# Fitting a minibinder to a surface of small side chains and scattered charges

How do you grip a helical surface where so many side chains are just methyl groups? That is the problem at this site on an acyl-CoA dehydrogenase/oxidase C-terminal domain-containing protein from Actinomycetota. Alanines lie among larger hydrophobic residues and several charged groups, which are costly to strip of water unless they find a partner.

Here is the target: MLEFDHVAVGPDDLLEGDGDEITRAVLDRARIGTCAMVLGCCEEALAMAAAHVSEREQFGRPLSTNQGVALQAADAAIDTDGIRVTLQQAAWRLDNGLDISQAVPTAKWWAAEAGQRVVLTTQHLHGGTGADISHPAHRYFLWVLQLADSLGGAGTHLARLGSTIADGAS

And here is our starting binder, 65 residues long: SMIAKGMLERGKKNPEDFLQFIELAPTERLREALEVAEEAEDADSPETRRVIRLLREELEERAAS

Co-folded model of the target and the binder:
């Protein structure tokens, strides 16, 4: 009868241990930083859209009093709040050495999904001005799409969560 | 504000979704929504009273934390 501790462990078995941990820590911080950039873009895009609909009232009916406009702005604000809360939780857990295996994917999911909804809404609220490629609202829209793609997209994060669950079940 | 009015309308239309939004929103946004709801012409309607109650309960819970 042989114990497994008599099995020789070659250098290759130990080569990436500390390197893998350092790599994951760097990636988690980069992902949190990307989520923060999405949040900043959403906050600025929403502020710009709110100002735009208030100015539009100078040409006739005030857009800011339209119930549909108000509902769209509220939905975008709540989505932005979701990005902020999940990001703050992930960052707090990371800073305190707590388990982040769910917190970081959750923050990335919110940033990618909610972030795109926010900037689609704020671009829509700008109307024809939102299609102007020189207007900052259009740049925030494109930037959020690029940042969401760099996060690997929402589908990538769902696949990683699914893999983690399957490993736990086996 | 426009966002506060939108939150009130969202809460009147779909109270289940509204509970989720209340949990995410910063305290100042909840206070603004409560002010708008209390000043609304339909503040006595069942829908608006429900929104007021949910906002007050959440704000009281946060103050007790």
């Amino acid at each position: 009868m042989l114990e497994f501790d008599h099995v020789a462990v070659g250098p290759d078995d130990l080569l990436e241990g500390d390197g893998d941990e350092i790599t994951r820590a760097v990636l988690d911080r980069a992902r949190i930083g990307t989520c923060a950039m999405v949040l900043g873009c959403c906050e600025e895009a929403l502020a710009m859209a709110a100002a735009h609909v208030s100015e539009r009232e100078q040409f006739g009916r005030p857009l800011s009093t339209n119930q549909g406009v108000a509902l769209q702005a509220a939905d975008a604000a709540i989505d932005t709040d979701g990005i902020r809360v999940t990001l703050q939780q992930a960052a707090w857990r990371l800073d305190n050495g707590l388990d982040i295996s769910q917190a970081v994917p959750t923050a990335k999911w919110w940033a990618a999904e909610a972030g795109q909804r926010v900037v689609l809404t704020t671009q829509h609220l700008h109307g024809g001005t939102g299609a102007d490629i020189s207007h900052p609202a259009h740049r925030y829209f494109l930037w959020v799409l690029q940042l969401a793609d760099s996060l690997g997209g929402a589908g990538t994060h769902l696949a990683r969560l699914g893999s983690t669950i399957a490993d736990g079940a086996s | 504000s426009m966002i506060a009015k939108g939150m009130l309308e969202r809460g009147k239309k779909n109270p289940e979704d509204f509970l989720q939004f209340i949990e995410l929103a910063p305290t100042e946004r909840l206070r603004e929504a409560l002010e708008v709801a209390e000043e609304a012409e339909d503040a006595d309607s069942p829908e608006t009273r429900r929104v007021i109650r949910l906002l007050r309960e959440e704000l009281e819970e946060r103050a007790a934390s």

Nothing here has been measured: both the structures and the outcomes are computed predictions.

At the start, the binder's first helix supplies most of the contacts, with help from its second helix, a loop and its third helix. Each trial makes one or more swaps in the best binder so far, which we'll call the incumbent.

## Trial 1: Ala25→Phe

Our summary for Ala25→Phe: a predicted setback. This loop alanine only grazes the target's Ile78 and Asp81, and with phenylalanine there, the binder cannot be placed confidently. Perhaps the ring needs more room than the loop can offer. We keep the starting design.

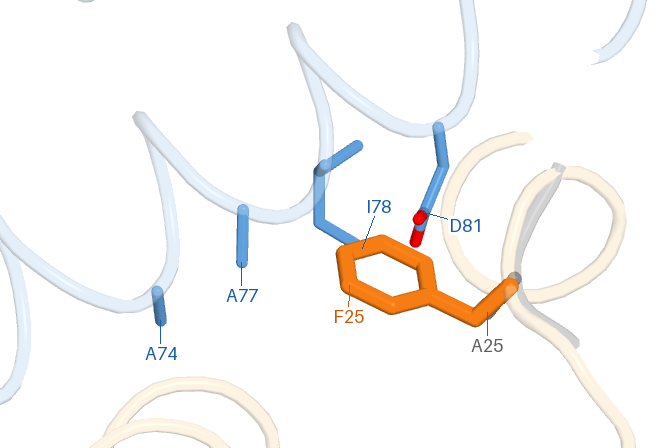
Ala25→Phe laid onto the earlier pose, with the old side chain gray, the new one orange, and target residues Ala74, Ala77, Ile78 and Asp81 blue. The close-ups each come from a single predicted structure, whose polar contacts are dashed; the text goes by what most predictions agree on, which may be fewer bonds.

## Trial 2: Glu9→Arg

Glu9→Arg, in the binder's first helix, is predicted to disfavor binding. The glutamate hydrogen-bonds to the target's Gln67 and rests against both that residue and Leu71. Arginine yields no reliable pose, so we can only suspect that a longer side chain of opposite charge upsets this arrangement. Glutamate stays.

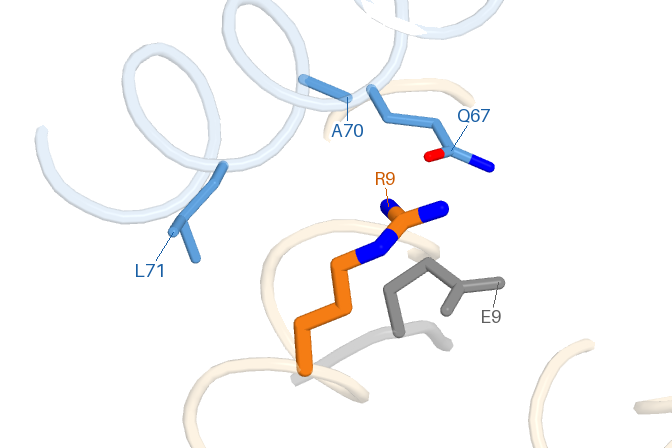
Glu9→Arg beside target residues Gln67, Ala70 and Leu71.

## Trial 3: Met2→Ile

When Met2→Ile is modeled, the complex is greatly stabilized. Methionine, near the start of the first helix, lies against the target's Ala50, Val53, Ser64, Ala70 and Ala73. Isoleucine trades the target's Ser64 and Ala73 for Val69 and keeps the rest. A compact, branched side chain plausibly fits this hydrophobic patch with less flexibility to lose on binding. This variant becomes the incumbent.

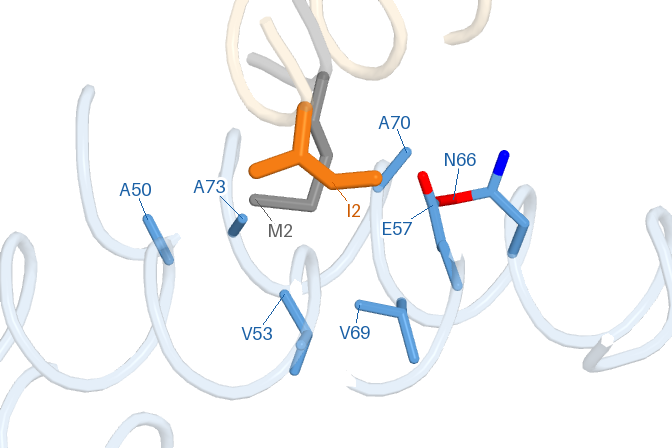
Met2→Ile among target residues including Ala50, Val53, Val69, Ala70 and Ala73.

## Trial 4: Lys5→Leu

With Lys5→Leu, the binder is expected to hold the target about as firmly. The first-helix lysine just brushes the target's Glu57 and Ala70, while leucine settles onto that alanine. Covering one methyl group apparently buys little, and we keep lysine.

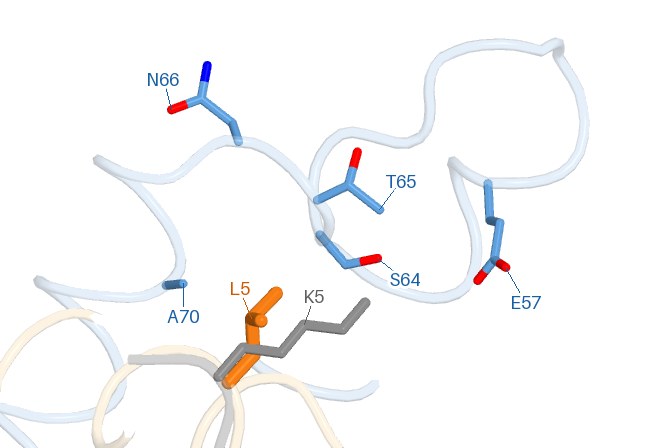
Lys5→Leu near target residues including Glu57, Asn66 and Ala70.

## Trial 5: Ile3→Phe + Arg29→Leu

So, Ile3→Phe + Arg29→Leu versus the incumbent: the variant is predicted to bind far more weakly. The binder's Ile3 nestles against the target's Leu46, Ala73 and Ala77, while its third-helix Arg29 forms a salt bridge with the target's Asp81. No dependable pose emerges for the variant. Crowding by the ring, loss of the charge pair, or both could be responsible, and neither swap is kept.

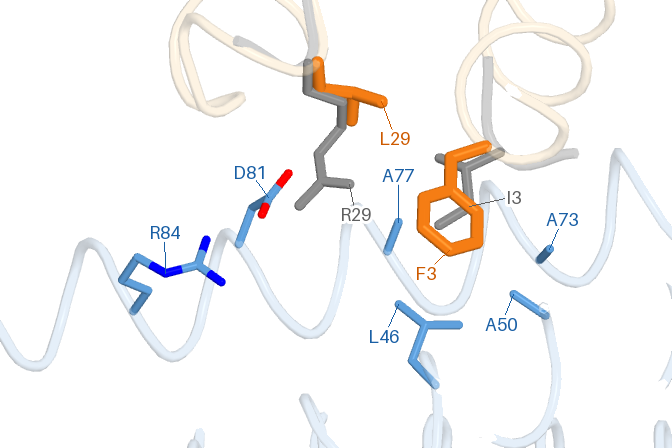
Ile3→Phe + Arg29→Leu laid onto the earlier pose, with target residues including Leu46, Ala73, Ala77 and Asp81.

## Trial 6: Gly6→Ala

Introduced into this binder, Gly6→Ala is a large setback for predicted binding. The glycine sits in the first helix, lightly touching the target's Ala70, Leu71 and Ala74. Alanine usually suits a helix better, yet here it leaves the binder's placement uncertain. The backbone probably passes too close to the target to admit even a methyl group, and glycine stays.

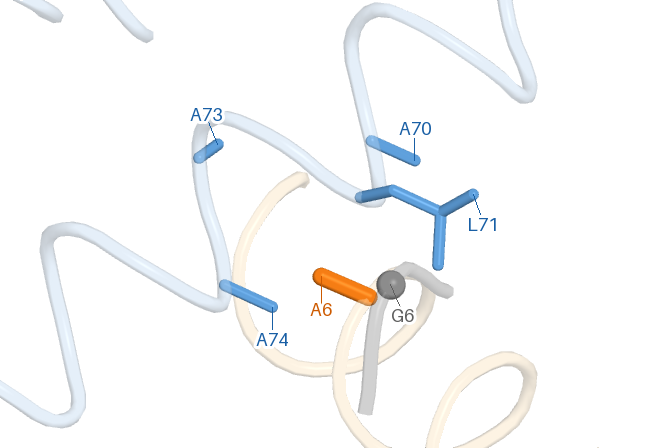
Gly6→Ala laid onto the earlier pose, facing target residues Ala70, Leu71, Ala73 and Ala74.

## Trial 7: Gly6→Tyr

The verdict on Gly6→Tyr: a large predicted setback. Where glycine skims the target's Ala70, Leu71 and Ala74, we now have a whole aromatic ring, and no convincing complex. Since small and large replacements both fare badly, lack of space is the likely explanation. The incumbent stands.

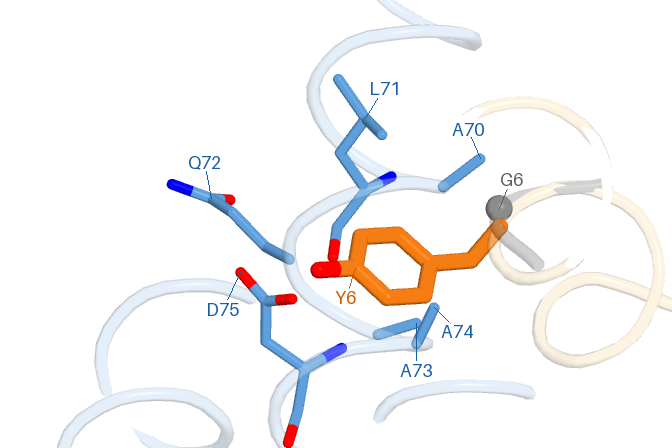
Gly6→Tyr laid onto the earlier pose, against target residues Ala70 through Asp75.

## Trial 8: Lys13→Val + Pro26→Arg

Within the binding region, Lys13→Val + Pro26→Arg strongly disfavors modeled binding. The binder's Lys13, in the first helix, hardly reaches the target's Leu71, and its loop Pro26 only skirts the target's Asp81 and Arg84. The variant has no trustworthy pose, and such faint contacts don't explain why. Valine's poor fit to helices might matter, as might a new positive charge near the target's Arg84. We drop both swaps.

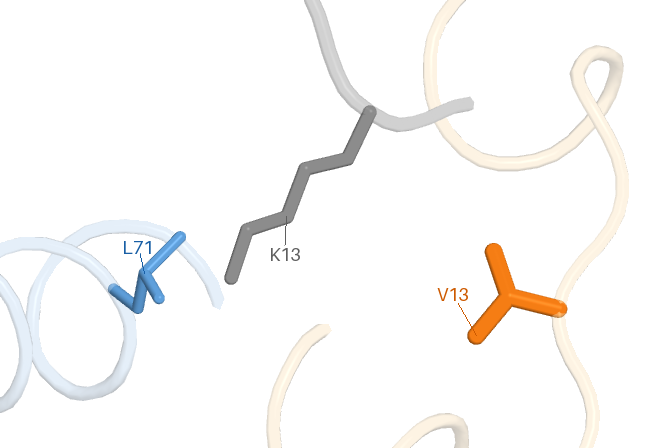
Lys13→Val laid onto the earlier pose, beside target residue Leu71.

## Trial 9: Arg29→Ile

When Arg29→Ile is modeled, the complex is severely destabilized. Arginine pairs with the target's Asp81, despite lying near the like charge of the target's Arg84. Isoleucine can make no salt bridge, and the binder finds no clear placement. This single swap suggests that the attraction outweighs the nearby repulsion. Arginine stays.

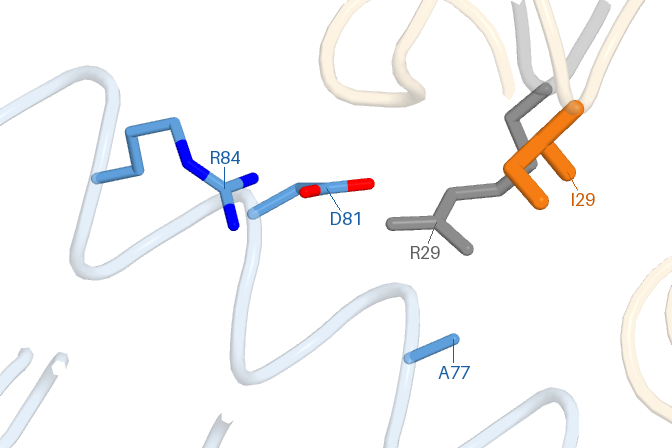
Arg29→Ile with target residues Ala77, Asp81 and Arg84.

## Trial 10: Ile2→Arg + Leu24→Ile

With Ile2→Arg + Leu24→Ile, the binder's predicted hold is much less firm. Its Ile2 occupies the patch formed by the target's Ala50, Val53, Val69 and Ala70, and its loop Leu24 leans on the target's Val85. Burying a charge in that patch should be expensive, but with two swaps and no credible pose, we cannot assign the blame. Neither is carried forward.

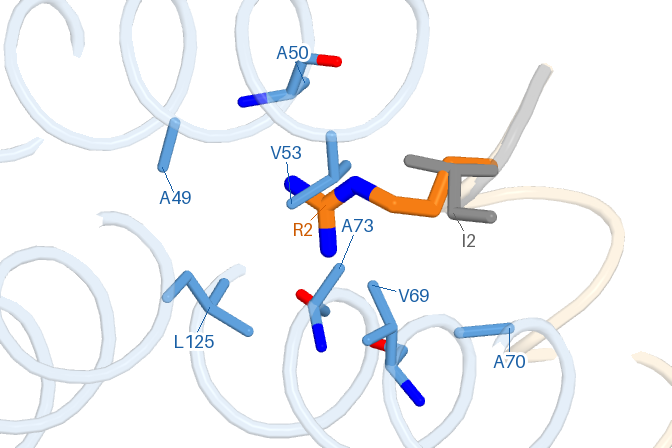
Ile2→Arg laid onto the earlier pose, among target residues including Ala50, Val53, Val69 and Ala70.

## Trial 11: Leu24→Trp

So, Leu24→Trp against the incumbent: the variant is predicted to bind more tightly. Leucine rests only on the target's Val85, whereas tryptophan also reaches the target's Gly82 and Trp110. Glycine leaves an open spot on a helix surface, and the broad indole ring seems well suited to covering it. This is our new incumbent, carrying Ile2 and Trp24.

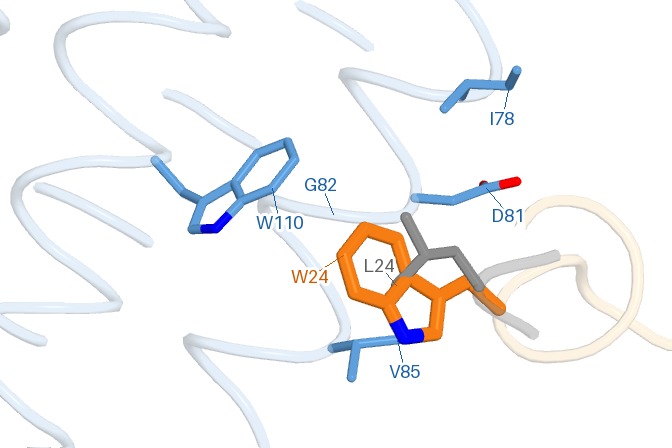
Leu24→Trp with target residues including Gly82, Val85 and Trp110.

## Trial 12: Pro26→His

Introduced into the loop, Pro26→His is neutral for predicted binding. Proline has no backbone NH and makes only glancing contact with the target's Asp81 and Arg84. Histidine's backbone hydrogen-bonds to that aspartate, and the binder's Arg29 now presses against it too. Losing proline's rigidity may offset these gains. The incumbent is unchanged.

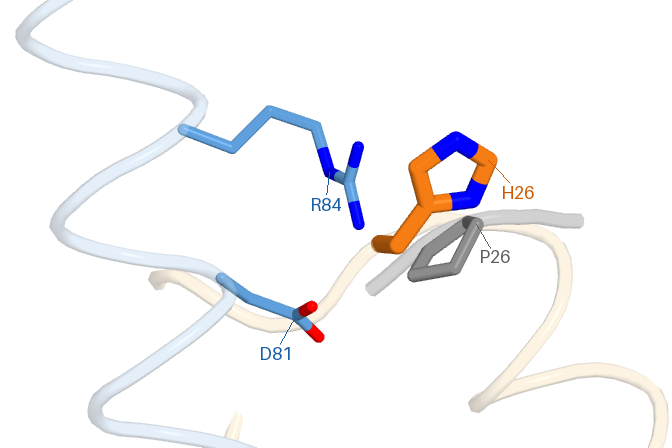
Pro26→His beside target residues Asp81 and Arg84.

## Trial 13: Lys5→Ile

Our summary for Lys5→Ile: a neutral change in predicted binding. In this incumbent, the lysine forms a salt bridge with the target's Glu57, which isoleucine exchanges for contact with the target's Ala70. Taken with the leucine result, this suggests a tolerant position where neither interaction dominates. We keep lysine.

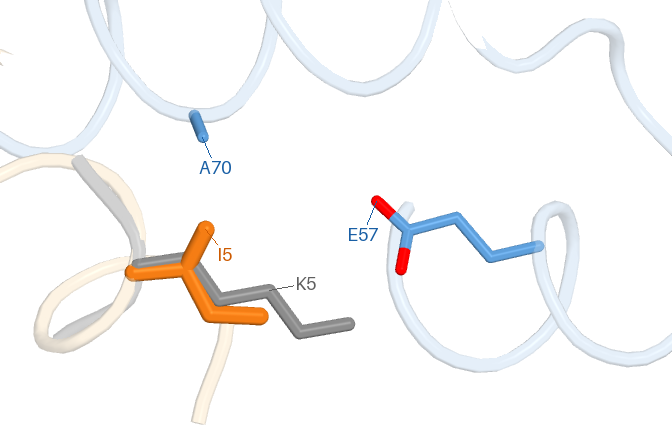
Lys5→Ile beside target residues Glu57 and Ala70.

## Trial 14: Ile2→Met + Arg29→Lys

At the interface, Ile2→Met + Arg29→Lys is computed to disfavor binding heavily. One swap removes the isoleucine from the hydrophobic patch around the target's Val53, and the other shortens the partner of the target's Asp81 while preserving its charge. The resulting pose is unreliable. Methionine has already fared much worse than isoleucine, so we cannot tell whether lysine adds any harm. Both swaps are set aside.

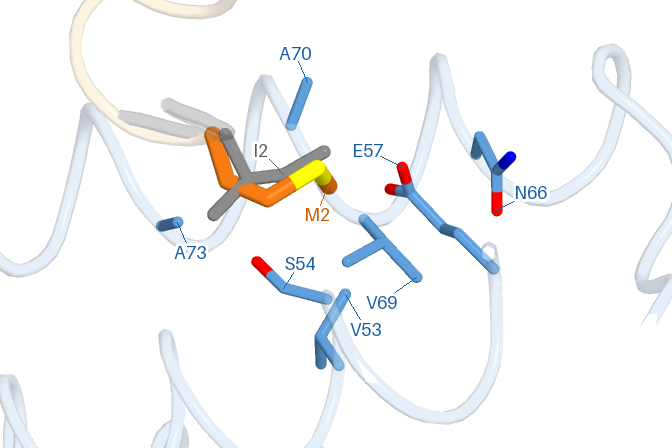
Ile2→Met laid onto the earlier pose, with target residues including Val53, Val69, Ala70 and Ala73.

## Trial 15: Lys13→Arg + Pro26→Ser

When Lys13→Arg + Pro26→Ser is modeled, the complex is stabilized. Arginine lies against the target's Leu71, which lysine scarcely reaches, and hydrogen-bonds to the target's Gln67, while the binder's Glu9 loses its own bond to that residue. Serine adds a backbone hydrogen bond to the target's Asp81. Nearby, the binder's Trp24 and Arg29 gain packing against the target's Thr86 and Asp81, respectively.

Histidine makes a similar backbone bond without benefit, so that bond alone may not suffice, but neither swap is tested separately. Both enter the incumbent.

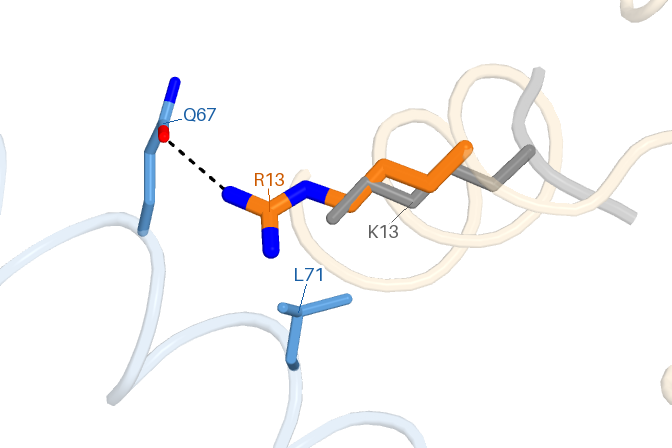
Lys13→Arg with target residues Gln67 and Leu71.

## Trial 16: Phe21→Ala

With Phe21→Ala, the binder is predicted to hold on about as firmly. This second-helix ring covers the target's Ala74 and Ile78, and alanine retains only the latter. The binder's Arg10 also loses contact with the target's Leu71, and its Trp24 with the target's Val85 and Thr86. These losses don't explain an even result, though the ring appears dispensable. The incumbent keeps phenylalanine.

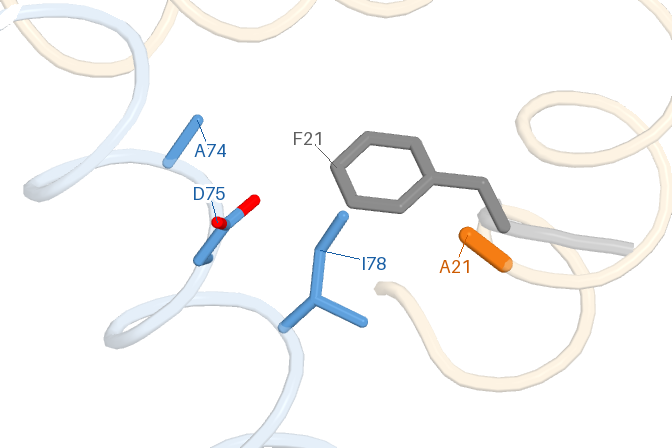
Phe21→Ala facing target residues Ala74, Asp75 and Ile78.

## Trial 17: Ile2→Val

So, Ile2→Val versus the incumbent: they are expected to bind about equally. Isoleucine now touches the target's Ala50, Val53 and Ala70, and valine keeps these while adding the target's Ala73. Both side chains branch next to the backbone, unlike methionine, which supports the idea that compact shape matters here. Isoleucine stays.

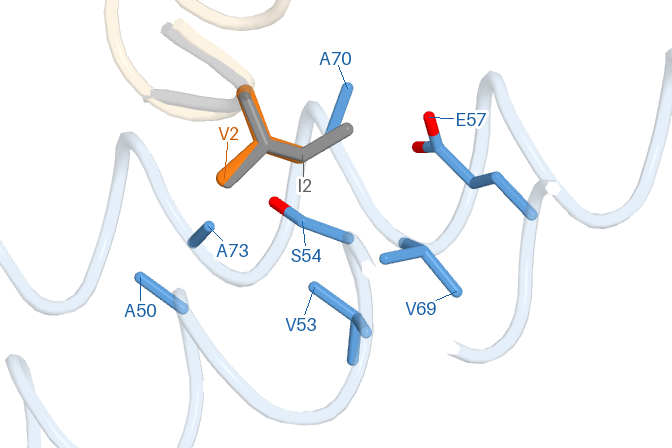
Ile2→Val among target residues including Ala50, Val53, Ala70 and Ala73.

## Trial 18: Met7→Gln + Phe21→Tyr

Introduced together, Met7→Gln + Phe21→Tyr is a large setback for modeled binding. The first-helix methionine only grazes the target's Ala74 and Ile78, while glutamine sits against that alanine and hydrogen-bonds to its backbone. Tyrosine keeps phenylalanine's contact with the target's Ile78 but loses the alanine.

Elsewhere, the binder's Arg10 gains contact with the target's Ile78, but its Arg13 and Trp24 slip off the target's Leu71 and Thr86, and its Ser26 loses the backbone hydrogen bond. Added polar groups may unsettle this hydrophobic stretch, although we cannot single out either swap. Neither is kept.

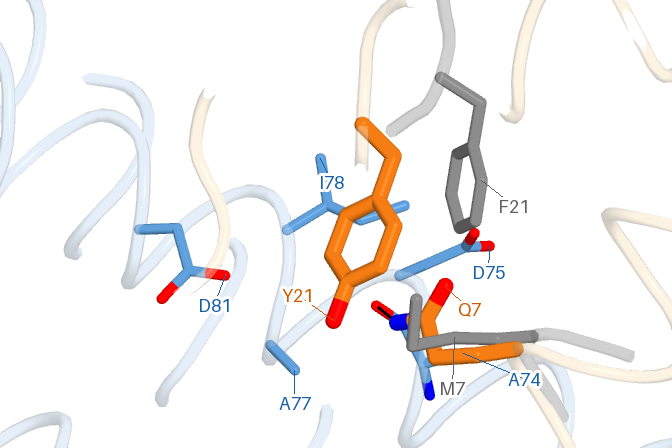
Met7→Gln + Phe21→Tyr with target residues including Ala74, Ala77 and Ile78.

## Trial 19: Ile3→Met

The verdict on Ile3→Met: a neutral change in predicted binding. From the first helix, methionine meets the target's Leu46, Ala73 and Ala77 just as isoleucine does, and the binder's Ala25 gains contact with the target's Ile78. Either hydrophobic side chain seems adequate, and the incumbent stands.

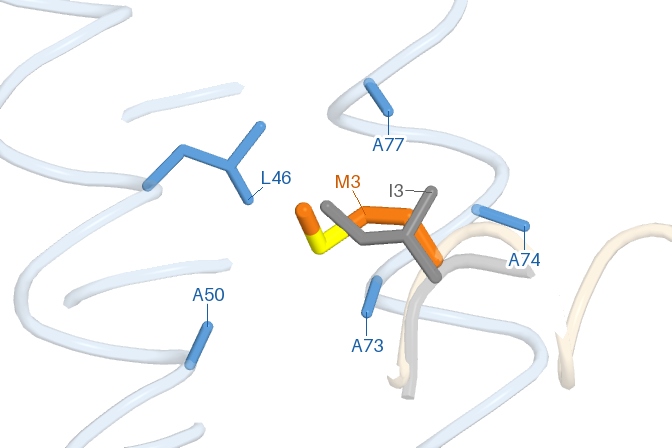
Ile3→Met among target residues including Leu46, Ala73 and Ala77.

## What this target wants from a binder

The best design overall comes from trial 15. It carries Met2→Ile + Lys13→Arg + Leu24→Trp + Pro26→Ser and is predicted to bind far better than the start, with a confidently modeled interface.

Here is its sequence: SIIAKGMLERGKRNPEDFLQFIEWASTERLREALEVAEEAEDADSPETRRVIRLLREELEERAAS

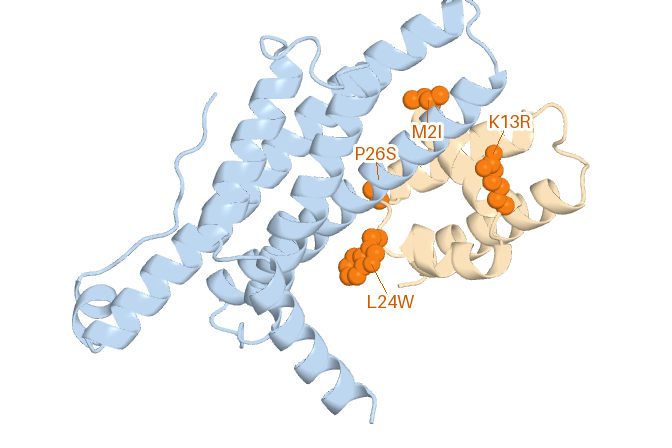
The whole final complex, with the target pale blue, the binder pale orange, and side chains that differ from the start as orange spheres.

Along the binder's first helix, the predictions favor isoleucine or valine at position 2, isoleucine or methionine at position 3, and glycine at position 6, all facing the target's alanine-rich surface. Farther along, the binder's Glu9, Arg10 and Arg13 gather around the target's Leu71, with the arginines bonding to the target's Asp75 and Gln67.

Beyond that helix, they favor a broad tryptophan at binder position 24, over the target's Gly82, and an arginine at position 29 to pair with the target's Asp81. The binder's Ser26 is favored together with its Arg13, while positions 5 and 21 leave some freedom.

The predictions argue against any side chain at binder position 6, a bulky ring at 25, charge reversal at 9 and a hydrophobic replacement at 29. Charge at position 2 and added polarity at 7 and 21 also look risky, though that evidence comes only from paired swaps.